Engineer: The site on this SMI1/KNR4 family protein, from Acidobacteriota, mixes hydrophobic and aromatic strand residues with loops bearing acids and amides. How does a helical minibinder cover the greasy parts without stranding polar groups?

The target is: MLSDLLENKMNDGSRHFVDLPEVVFFDELYDHTEELDGAQITEFITDGVVGMWLDFEFHEHEFSVTNQFGDYWFFVKDPECPDEILFEIIEHFRQLLD

The starting binder is: QELSEEEKKYYNFAVYILEKLRKVRKYSEEAKKEALKQYKKFWSMIFGGNKNAEKVIEVVEKNIDLLIEKLDNSGYDFSAIYELLKKLAQ

Co-folded model of the target and the binder:
């Protein structure tokens, strides 16, 4: 399963850069984010049932994740964030697909 | 009346959100509030600045029970939901 790096600019100026299949419940996604070395979770909103929104900081960039339409959607606030950092995020979270 | 491509996007998202809220509201009022909070963040990211879309999410928030009841009674005929959403958003 290969996800291409997206360049979609959102209405708030952020960049939607990847979708990963929602194959784990968001509690596991949260724990996996805490395992990303150098990441710090800054907000977590969830109904406890179906939906969530997670904000975290990594390499001085702000990221968000939400689960919609069967996927985890990943955003970076600064669309000029280096692709190298985005690939670190993607490689880390692809571990959940195993 | 045929929906434009743009209207199809945010009305389809509104129905998606309503189906999720239908599941969540049965658990607690607090779960419903948290669900709305994150769906409003998602909505703003996708449709922020679009005044018509902003009205639609406001309508959803204010009329959740009515809209879910319509969804249940329509047998998932989304045309009926779209018509009600359009009427409430005017």
């Amino acid at each position: 399963m290969l996800s291409d790096l997206l360049e979609n600019k959102m209405n708030d100026g952020s960049r939607h850069f990847v979708d990963l299949p929602e194959v784990v419940f968001f509690d596991e996604l949260y724990d996996h984010t805490e395992e990303l070395d150098g990441a710090q979770i800054t907000e977590f909103i969830t109904d406890g049932v179906v939906g969530m929104w997670l904000d975290f900081e990594f390499h001085e960039h702000e990221f968000s994740v939400t689960n919609q339409f069967g996927d985890y959607w990943f955003f970076v606030k600064d669309p000029e964030c280096p692709d190298e950092i985005l690939f670190e995020i993607i490689e880390h979270f692809r571990q959940l697909l195993d | 009346q045929e929906l434009s491509e743009e209207e199809k996007k945010y009305y389809n998202f509104a129905v998606y959100i309503l189906e999720k809220l239908r599941k969540v509201r049965k658990y607690s009022e607090e779960a419903k509030k948290e669900a709305l909070k994150q769906y409003k963040k998602f909505w703003s990211m996708i449709f922020g600045g679009n005044k018509n879309a902003e009205k639609v999410i406001e309508v959803v928030e204010k009329n959740i029970d009515l809209l879910i009841e319509k969804l249940d009674n329509s047998g998932y005929d989304f045309s009926a939901i779209y018509e009600l959403l359009k009427k409430l958003a005017q």

Analyst: Its first two helices and a loop after the second form the interface. Every structure and binding effect here is computed, not measured. Mutations are always in the binder, and the partners they contact are the target's.

Engineer: Take glutamine 38 to aspartate with lysine 41 to methionine, in the second helix. Gln38 lies against target Ile45, Gly51 and Met52 and hydrogen-bonds to Gln68; Lys41 rests on Ile45 and Trp53.

Analyst: The variant is predicted to bind far more weakly, with no reliable placement. Burying a carboxylate among nonpolar groups is probably costly, though either mutation could be responsible. The starting design remains the template.

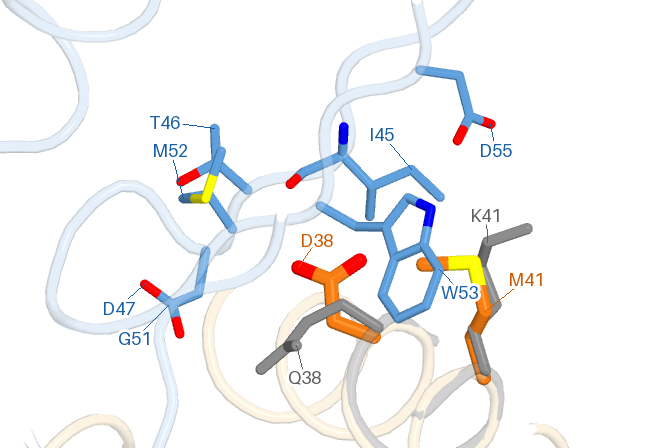
Glutamine 38 to aspartate and lysine 41 to methionine, overlaid on the earlier pose near target Ile45, Met52 and Trp53, with old side chains gray, new ones orange and target residues blue. Throughout, dashed lines are the polar contacts of just the one model drawn; some don't hold up in repeat predictions, and the text doesn't count them.

Engineer: What about phenylalanine 13 to glutamate, tyrosine 16 to phenylalanine and methionine 45 to phenylalanine? The first two, in the first helix, touch target Phe69, and Tyr16 hydrogen-bonds to its backbone and to Gln68. Met45 covers Met10, Trp53 and Phe75.

Analyst: Predicted binding is much weaker, and the complex is uncertain. Losing Tyr16's hydroxyl and placing charge beside target Phe69 may both hurt.

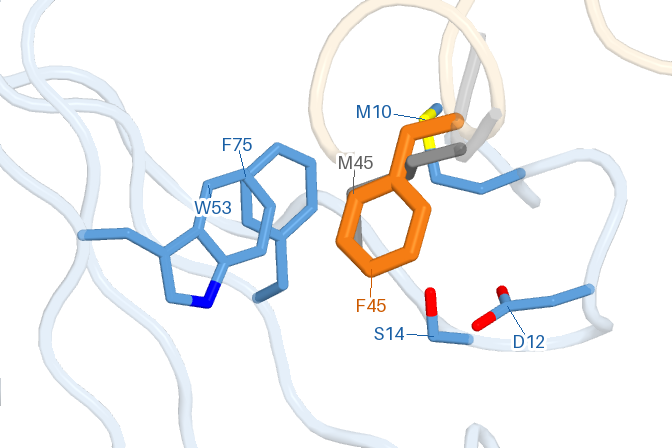
Methionine 45 to phenylalanine, near target Met10, Trp53 and Phe75.

Engineer: And tyrosine 27 to glutamate, alanine 35 to arginine and lysine 41 to isoleucine? Tyr27 meets target Val49, Ala35 meets Asp47, and Lys41 spans Ile45 and Trp53.

Analyst: This is also expected to bind far more weakly. No dependable arrangement emerges, so crowding by Arg35 and lost cover for target Val49 are only guesses.

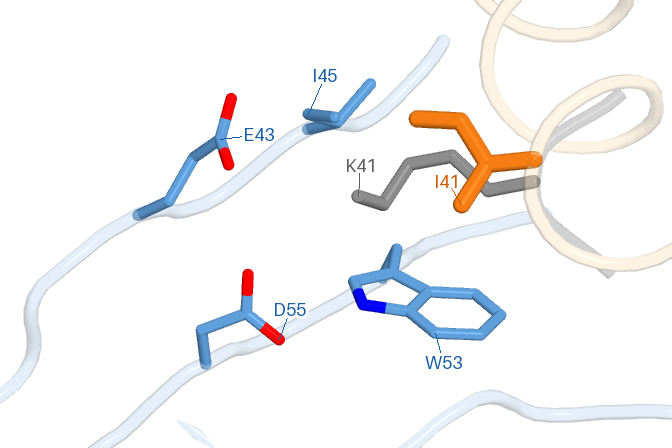
Lysine 41 to isoleucine, overlaid on the earlier pose near target Ile45 and Trp53.

Engineer: Consider glutamate 34 to proline, alanine 35 to glycine, glutamine 38 to asparagine and isoleucine 46 to methionine. Glu34 grazes target residues 45 to 47, Ala35 touches Asp47, Gln38 sits by Met52, and Ile46's backbone bonds to Asn11.

Analyst: The prediction is much weaker binding, without a settled position. Adjacent proline and glycine probably destabilize the second helix.

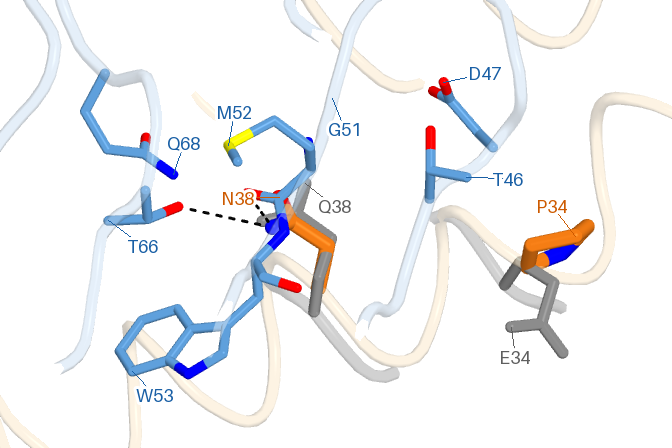
Glutamine 38 to asparagine and glutamate 34 to proline, near target Thr46, Asp47 and Met52.

Engineer: Suppose we combine alanine 31 to lysine, glutamine 38 to isoleucine and isoleucine 46 to valine. Ala31 brushes target Asp47, while Gln38 and Ile46 hydrogen-bond to Gln68 and Asn11 respectively.

Analyst: This variant is predicted to bind more tightly and becomes the template. Lys31 bonds to the backbone of target Asp47, and Ile38 nestles against Ile45, Thr46, Gly51 and Met52. Binder Val24 gains Val49, while Val46 has no lasting contact. Better nonpolar packing and the new bond plausibly outweigh the bonds surrendered.

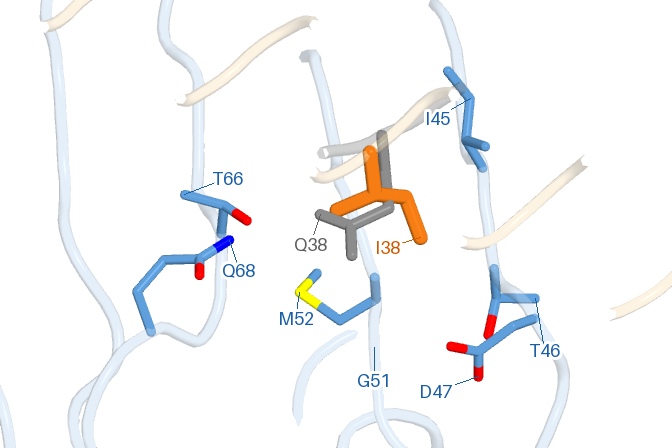
Glutamine 38 to isoleucine, near target Ile45, Thr46, Gly51 and Met52.

Engineer: How about tyrosine 39 to threonine, lysine 41 to glycine, methionine 45 to leucine and glycine 49 to glutamine? Tyr39 leans on target Gln68, Lys41 on Ile45 and Trp53, and Met45 on Met10, Trp53 and Phe75. Gly49 has no regular partner.

Analyst: Binding is modelled as far weaker. Leu45 keeps methionine's partners, but Thr39 and Gly41 scarcely reach the target, and Gln49 adds no contact. Shortening those two helix residues probably leaves gaps.

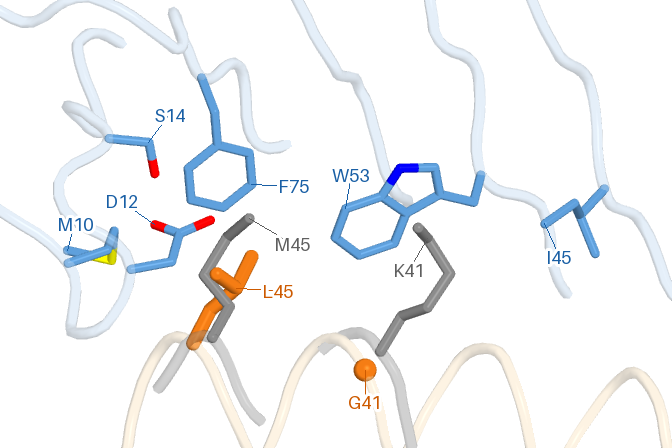
Methionine 45 to leucine and lysine 41 to glycine, near target Met10, Ile45 and Trp53.

Engineer: Take phenylalanine 13 to leucine and glycine 48 to alanine. Phe13 contacts target Phe69; Gly48, in the loop, only skims Asn11.

Analyst: Tighter binding is predicted, so both carry forward in the template. Leu13 retains target Phe69, while Ala48 contacts Asn11 and Asp12 and bonds to Asn11 through its backbone. The added methyl may steady the loop, although its effect isn't isolated.

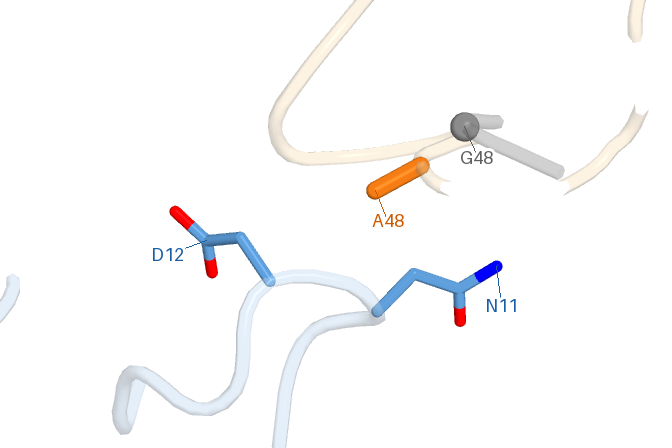
Glycine 48 to alanine, beside target Asn11 and Asp12.

Engineer: What of glutamate 19 to leucine, glutamate 34 to threonine, methionine 45 to arginine and valine 60 to isoleucine? Glu34 touches target Asp47, and Met45 lies among Met10, Asp12, Trp53 and Phe75. The other two lack steady partners.

Analyst: Together they are predicted to bind more tightly, giving a new template. Arg45 preserves methionine's packing and adds a salt bridge and backbone bond to target Asp12, plus hydrogen bonds to Ser14 and Ser64. Its long stem and charged tip seem suited to this mixed surface. Thr34 adds target Thr46 and removes an acid beside Asp47, which may also help. Leu19 and Ile60 stay off the interface.

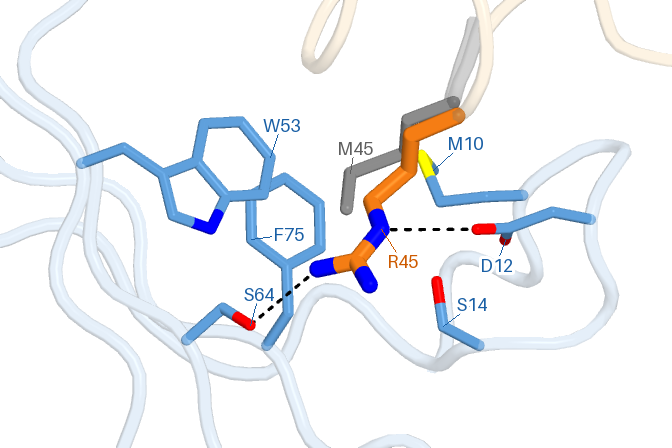
Methionine 45 to arginine, near target Asp12, Ser14, Trp53 and Ser64.

Engineer: Now lysine 20 to methionine, alanine 35 to asparagine and lysine 41 to isoleucine? The originals touch target Val50, Asp47, and the Ile45–Trp53 pair, respectively.

Analyst: This one is predicted to bind more weakly, so the template stands. Met20 keeps target Val50 and Asn35 gains a bond to Asp47, but Ile41 retains only Trp53. Losing lysine's reach may matter.

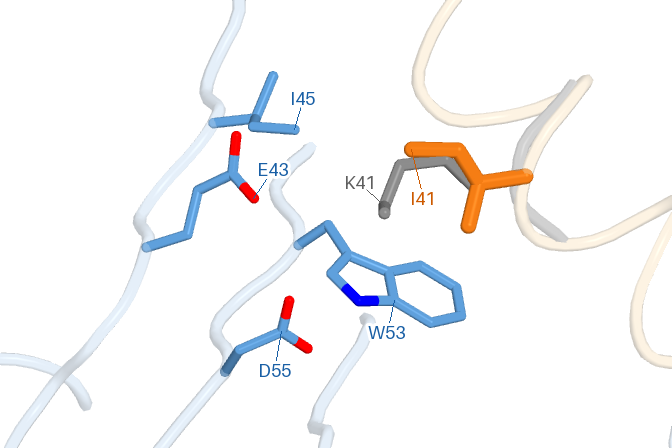
Lysine 41 to isoleucine, near target Ile45 and Trp53.

Engineer: And alanine 35 to arginine with phenylalanine 42 to methionine? Ala35 sits against target Asp47, Phe42 against Gln68 and Trp73.

Analyst: Expected binding is far weaker, and no trustworthy complex forms. Arginine may be too bulky despite the nearby acid, and methionine lacks a flat face for target Trp73.

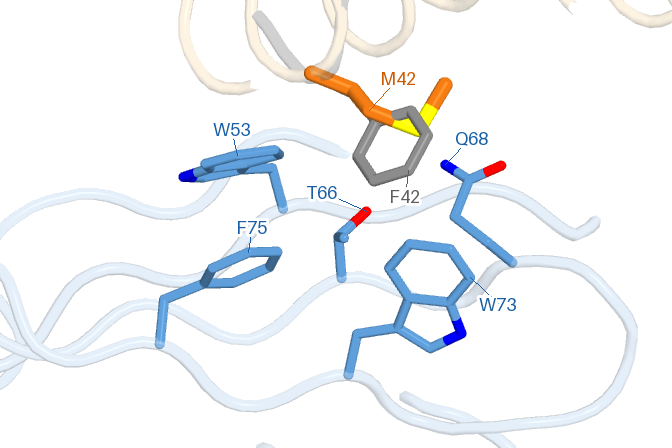
Phenylalanine 42 to methionine, near target Gln68 and Trp73.

Engineer: Consider alanine 35 to methionine, lysine 41 to arginine, arginine 45 to aspartate and alanine 48 to serine. Ala35 meets target Asp47, Lys41 meets Ile45 and Trp53, Arg45 pairs with Asp12, and Ala48 holds Asn11.

Analyst: The variant is predicted to bind much more weakly. Met35 keeps its partner, and Arg41 trades target Ile45 for Asp55 and Ser64. Asp45 retains just a backbone bond to Asn11, which Ser48 hardly reaches. Dismantling arginine 45's network probably outweighs any gain.

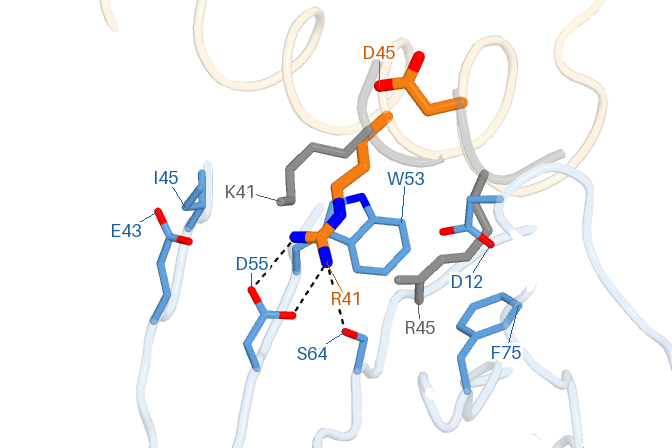
Arginine 45 to aspartate and lysine 41 to arginine, near target Asp12, Trp53 and Asp55.

Engineer: What about leucine 13 to methionine and isoleucine 38 to histidine? Leu13 touches target Phe69; Ile38 fits against Ile45, Thr46, Gly51 and Met52.

Analyst: Predicted binding is about the same, and the template stays. Met13 keeps target Phe69. His38 loses Thr46 but hydrogen-bonds to Asp47 and the Gly51 backbone, so a polar group seems tolerable when it finds partners.

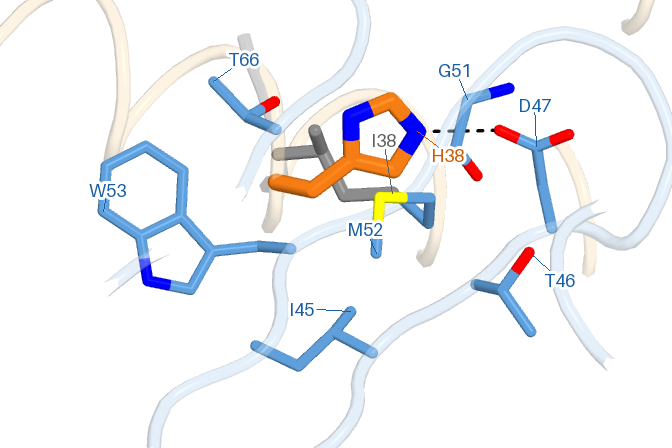
Isoleucine 38 to histidine, near target Ile45, Asp47 and Gly51.

Engineer: Suppose arginine 45 to glutamate joins alanine 48 to glycine. Both originals contact target Asn11 and Asp12, and Arg45 also covers Trp53 and Phe75.

Analyst: Far weaker binding is predicted. Glu45 leaves the aromatics and puts negative charge beside target Asp12, where repulsion is likely. Gly48 makes only glancing contact with Asn11.

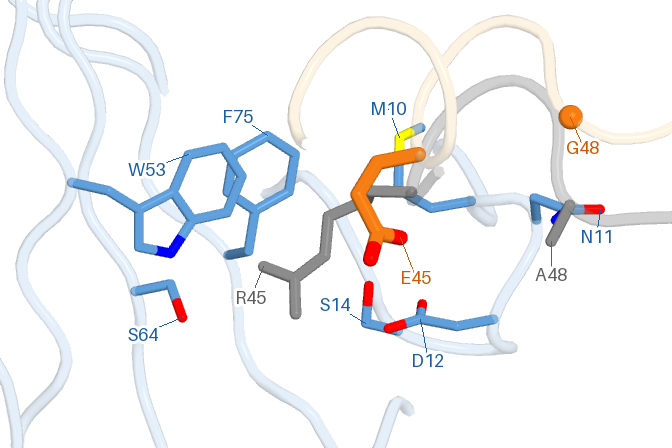
Arginine 45 to glutamate and alanine 48 to glycine, near target Asn11, Asp12 and Trp53.

Engineer: How about lysine 20 to phenylalanine, valine 24 to leucine and lysine 31 to arginine? They surround a target loop: Lys20 at Val50, the others at Asp47 and Val49.

Analyst: These are computed to bind much more weakly. Phe20 and Arg31 keep their partners, Leu24 exchanges target Asp47 for Val50, and binder Lys23 and Tyr39 lose Val50. Crowding is possible, but the contacts hardly explain so large a drop.

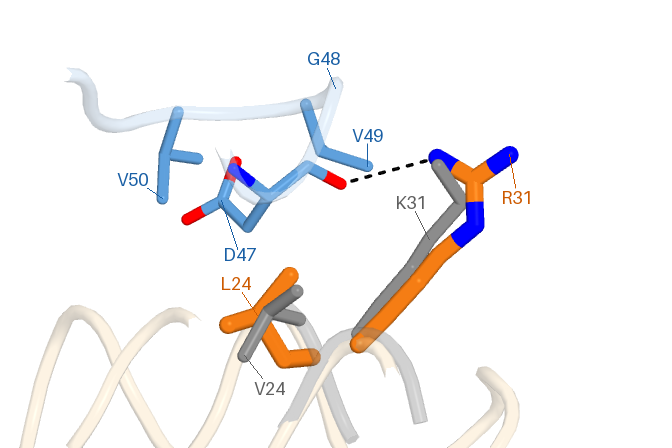
Valine 24 to leucine and lysine 31 to arginine, near target Asp47, Val49 and Val50.

Engineer: Take lysine 31 to glutamate, phenylalanine 42 to histidine and phenylalanine 47 to tyrosine. Lys31 bonds to target Asp47's backbone, Phe42 meets Gln68 and Trp73, and Phe47 grazes Asn11.

Analyst: Binding is predicted to be far weaker. Glu31 loses the bond and may be repelled by target Asp47. His42 keeps its partners and adds Thr66, but is less hydrophobic. Tyr47 remains marginal.

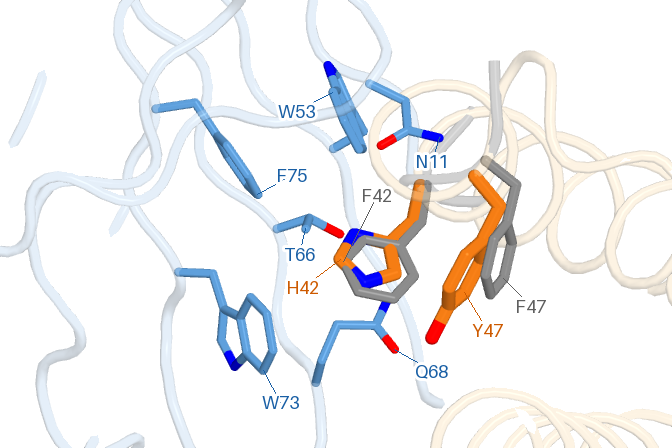
Phenylalanine 42 to histidine and phenylalanine 47 to tyrosine, near target Asn11, Gln68 and Trp73.

Engineer: And tyrosine 27 to alanine with lysine 41 to glutamine? Tyr27 covers target Val49; Lys41 spans Ile45 and Trp53.

Analyst: The pair is expected to bind far more weakly. Ala27 falls short of the target, Gln41 loses Ile45, and binder Lys31 loses its bond to Asp47. Reduced nonpolar cover is a likely cause.

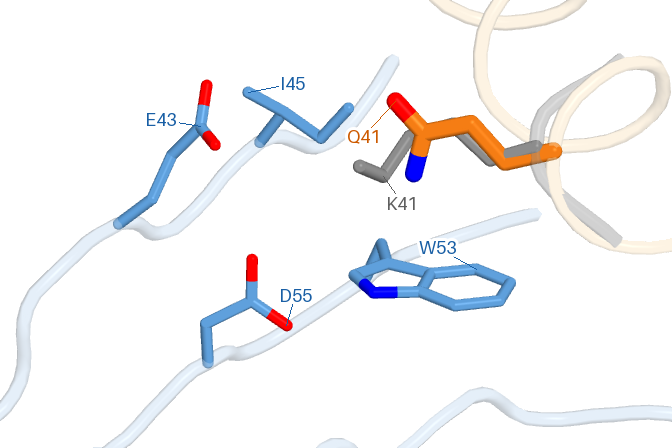
Lysine 41 to glutamine, near target Ile45 and Trp53.

Engineer: What of alanine 35 to phenylalanine and phenylalanine 47 to asparagine? Ala35 abuts target Asp47, and Phe47 brushes Asn11.

Analyst: The prediction is much weaker binding. Phe35 adds target Val50, but binder Tyr39 loses it and Lys41 loses Ile45. The ring may displace the helix. Asn47 stays peripheral, though it could disturb the binder's own packing.

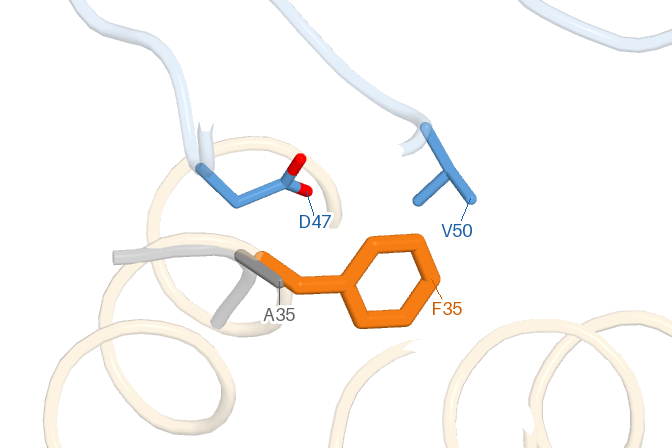
Alanine 35 to phenylalanine, beside target Asp47 and Val50.

Engineer: Consider tyrosine 16 to isoleucine, alanine 35 to leucine, tyrosine 39 to threonine and alanine 48 to glycine. Tyr16 bonds to target Phe69's backbone, Ala35 touches Asp47, Tyr39 spans Val50 and Gln68, and Ala48 meets Asn11 and Asp12.

Analyst: This variant is predicted to bind more weakly. Ile16 still touches target Phe69 without the bond, Thr39 loses both partners, and Gly48 nearly disengages. Leu35's added contact with Val50 apparently cannot compensate.

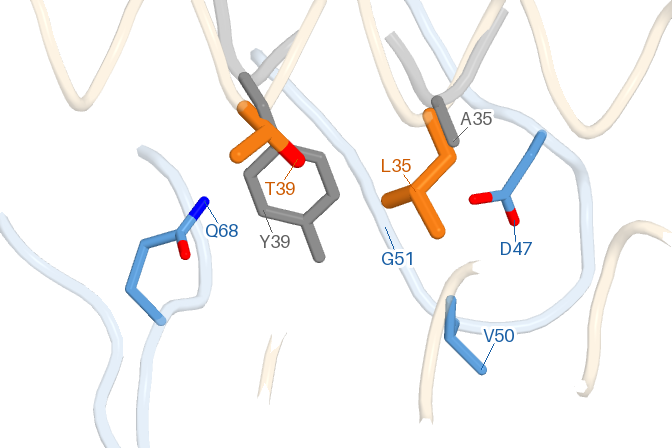
Alanine 35 to leucine and tyrosine 39 to threonine, near target Asp47, Val50 and Gln68.

Engineer: How about lysine 37 to arginine and phenylalanine 42 to tyrosine? Lys37 rests on target Ile45, Phe42 on Gln68 and Trp73.

Analyst: Weaker binding is predicted, so the template is unchanged. Both keep their partners, and Arg37 adds a salt bridge to target Glu43. The contacts don't explain the decline; burying tyrosine's hydroxyl might.

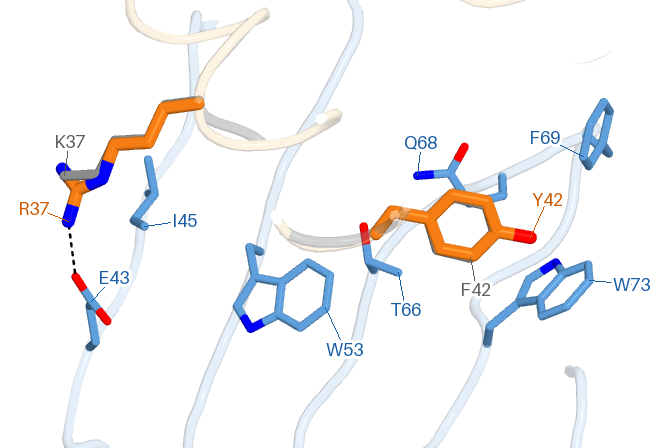
Phenylalanine 42 to tyrosine and lysine 37 to arginine, near target Glu43, Gln68 and Trp73.

Engineer: Which design is best overall?

Analyst: The template carrying Leu13, Leu19, Lys31, Thr34, Ile38, Arg45, Val46, Ala48 and Ile60. It has a confidently modelled interface and is predicted to bind far more tightly than the start.

Its sequence is: QELSEEEKKYYNLAVYILLKLRKVRKYSEEKKKTALKIYKKFWSRVFAGNKNAEKVIEVIEKNIDLLIEKLDNSGYDFSAIYELLKKLAQ

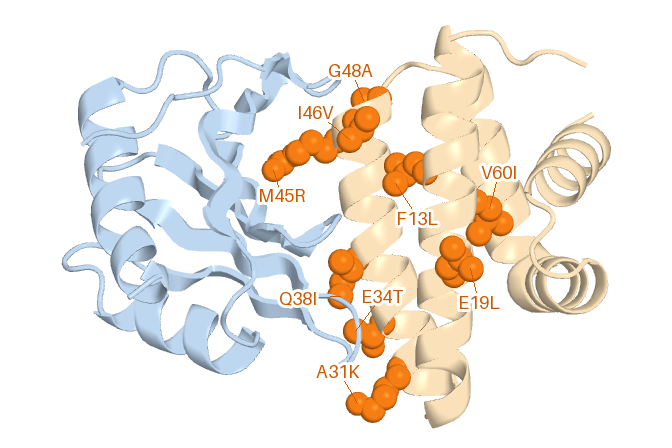
The final complex, with the target pale blue, the binder pale orange and side chains differing from the start as orange spheres.

Engineer: So what does this target want from a binder?

Analyst: Mutations come in groups, so individual preferences are inferences. Along the second helix, the predictions favor Arg45 across target Trp53 and Phe75 to Asp12, Lys41 spanning Ile45 and Trp53, and Phe42 against Trp73. Position 38 suits isoleucine, or possibly a hydrogen-bonded histidine.

Around the target's Asp47–Val50 loop, they favor small Ala35, positive Lys31, and cover from Val24, Tyr27 and Tyr39. Target Phe69 suits a nonpolar residue at 13 and Tyr16's hydroxyl, while Asn11 suits Ala48.

They disfavor acids at binder positions 31, 38 and 45, bulk at 35, shortened side chains at 27, 39 and 41, and proline or glycine within the second helix. A new salt bridge alone does not guarantee tighter predicted binding.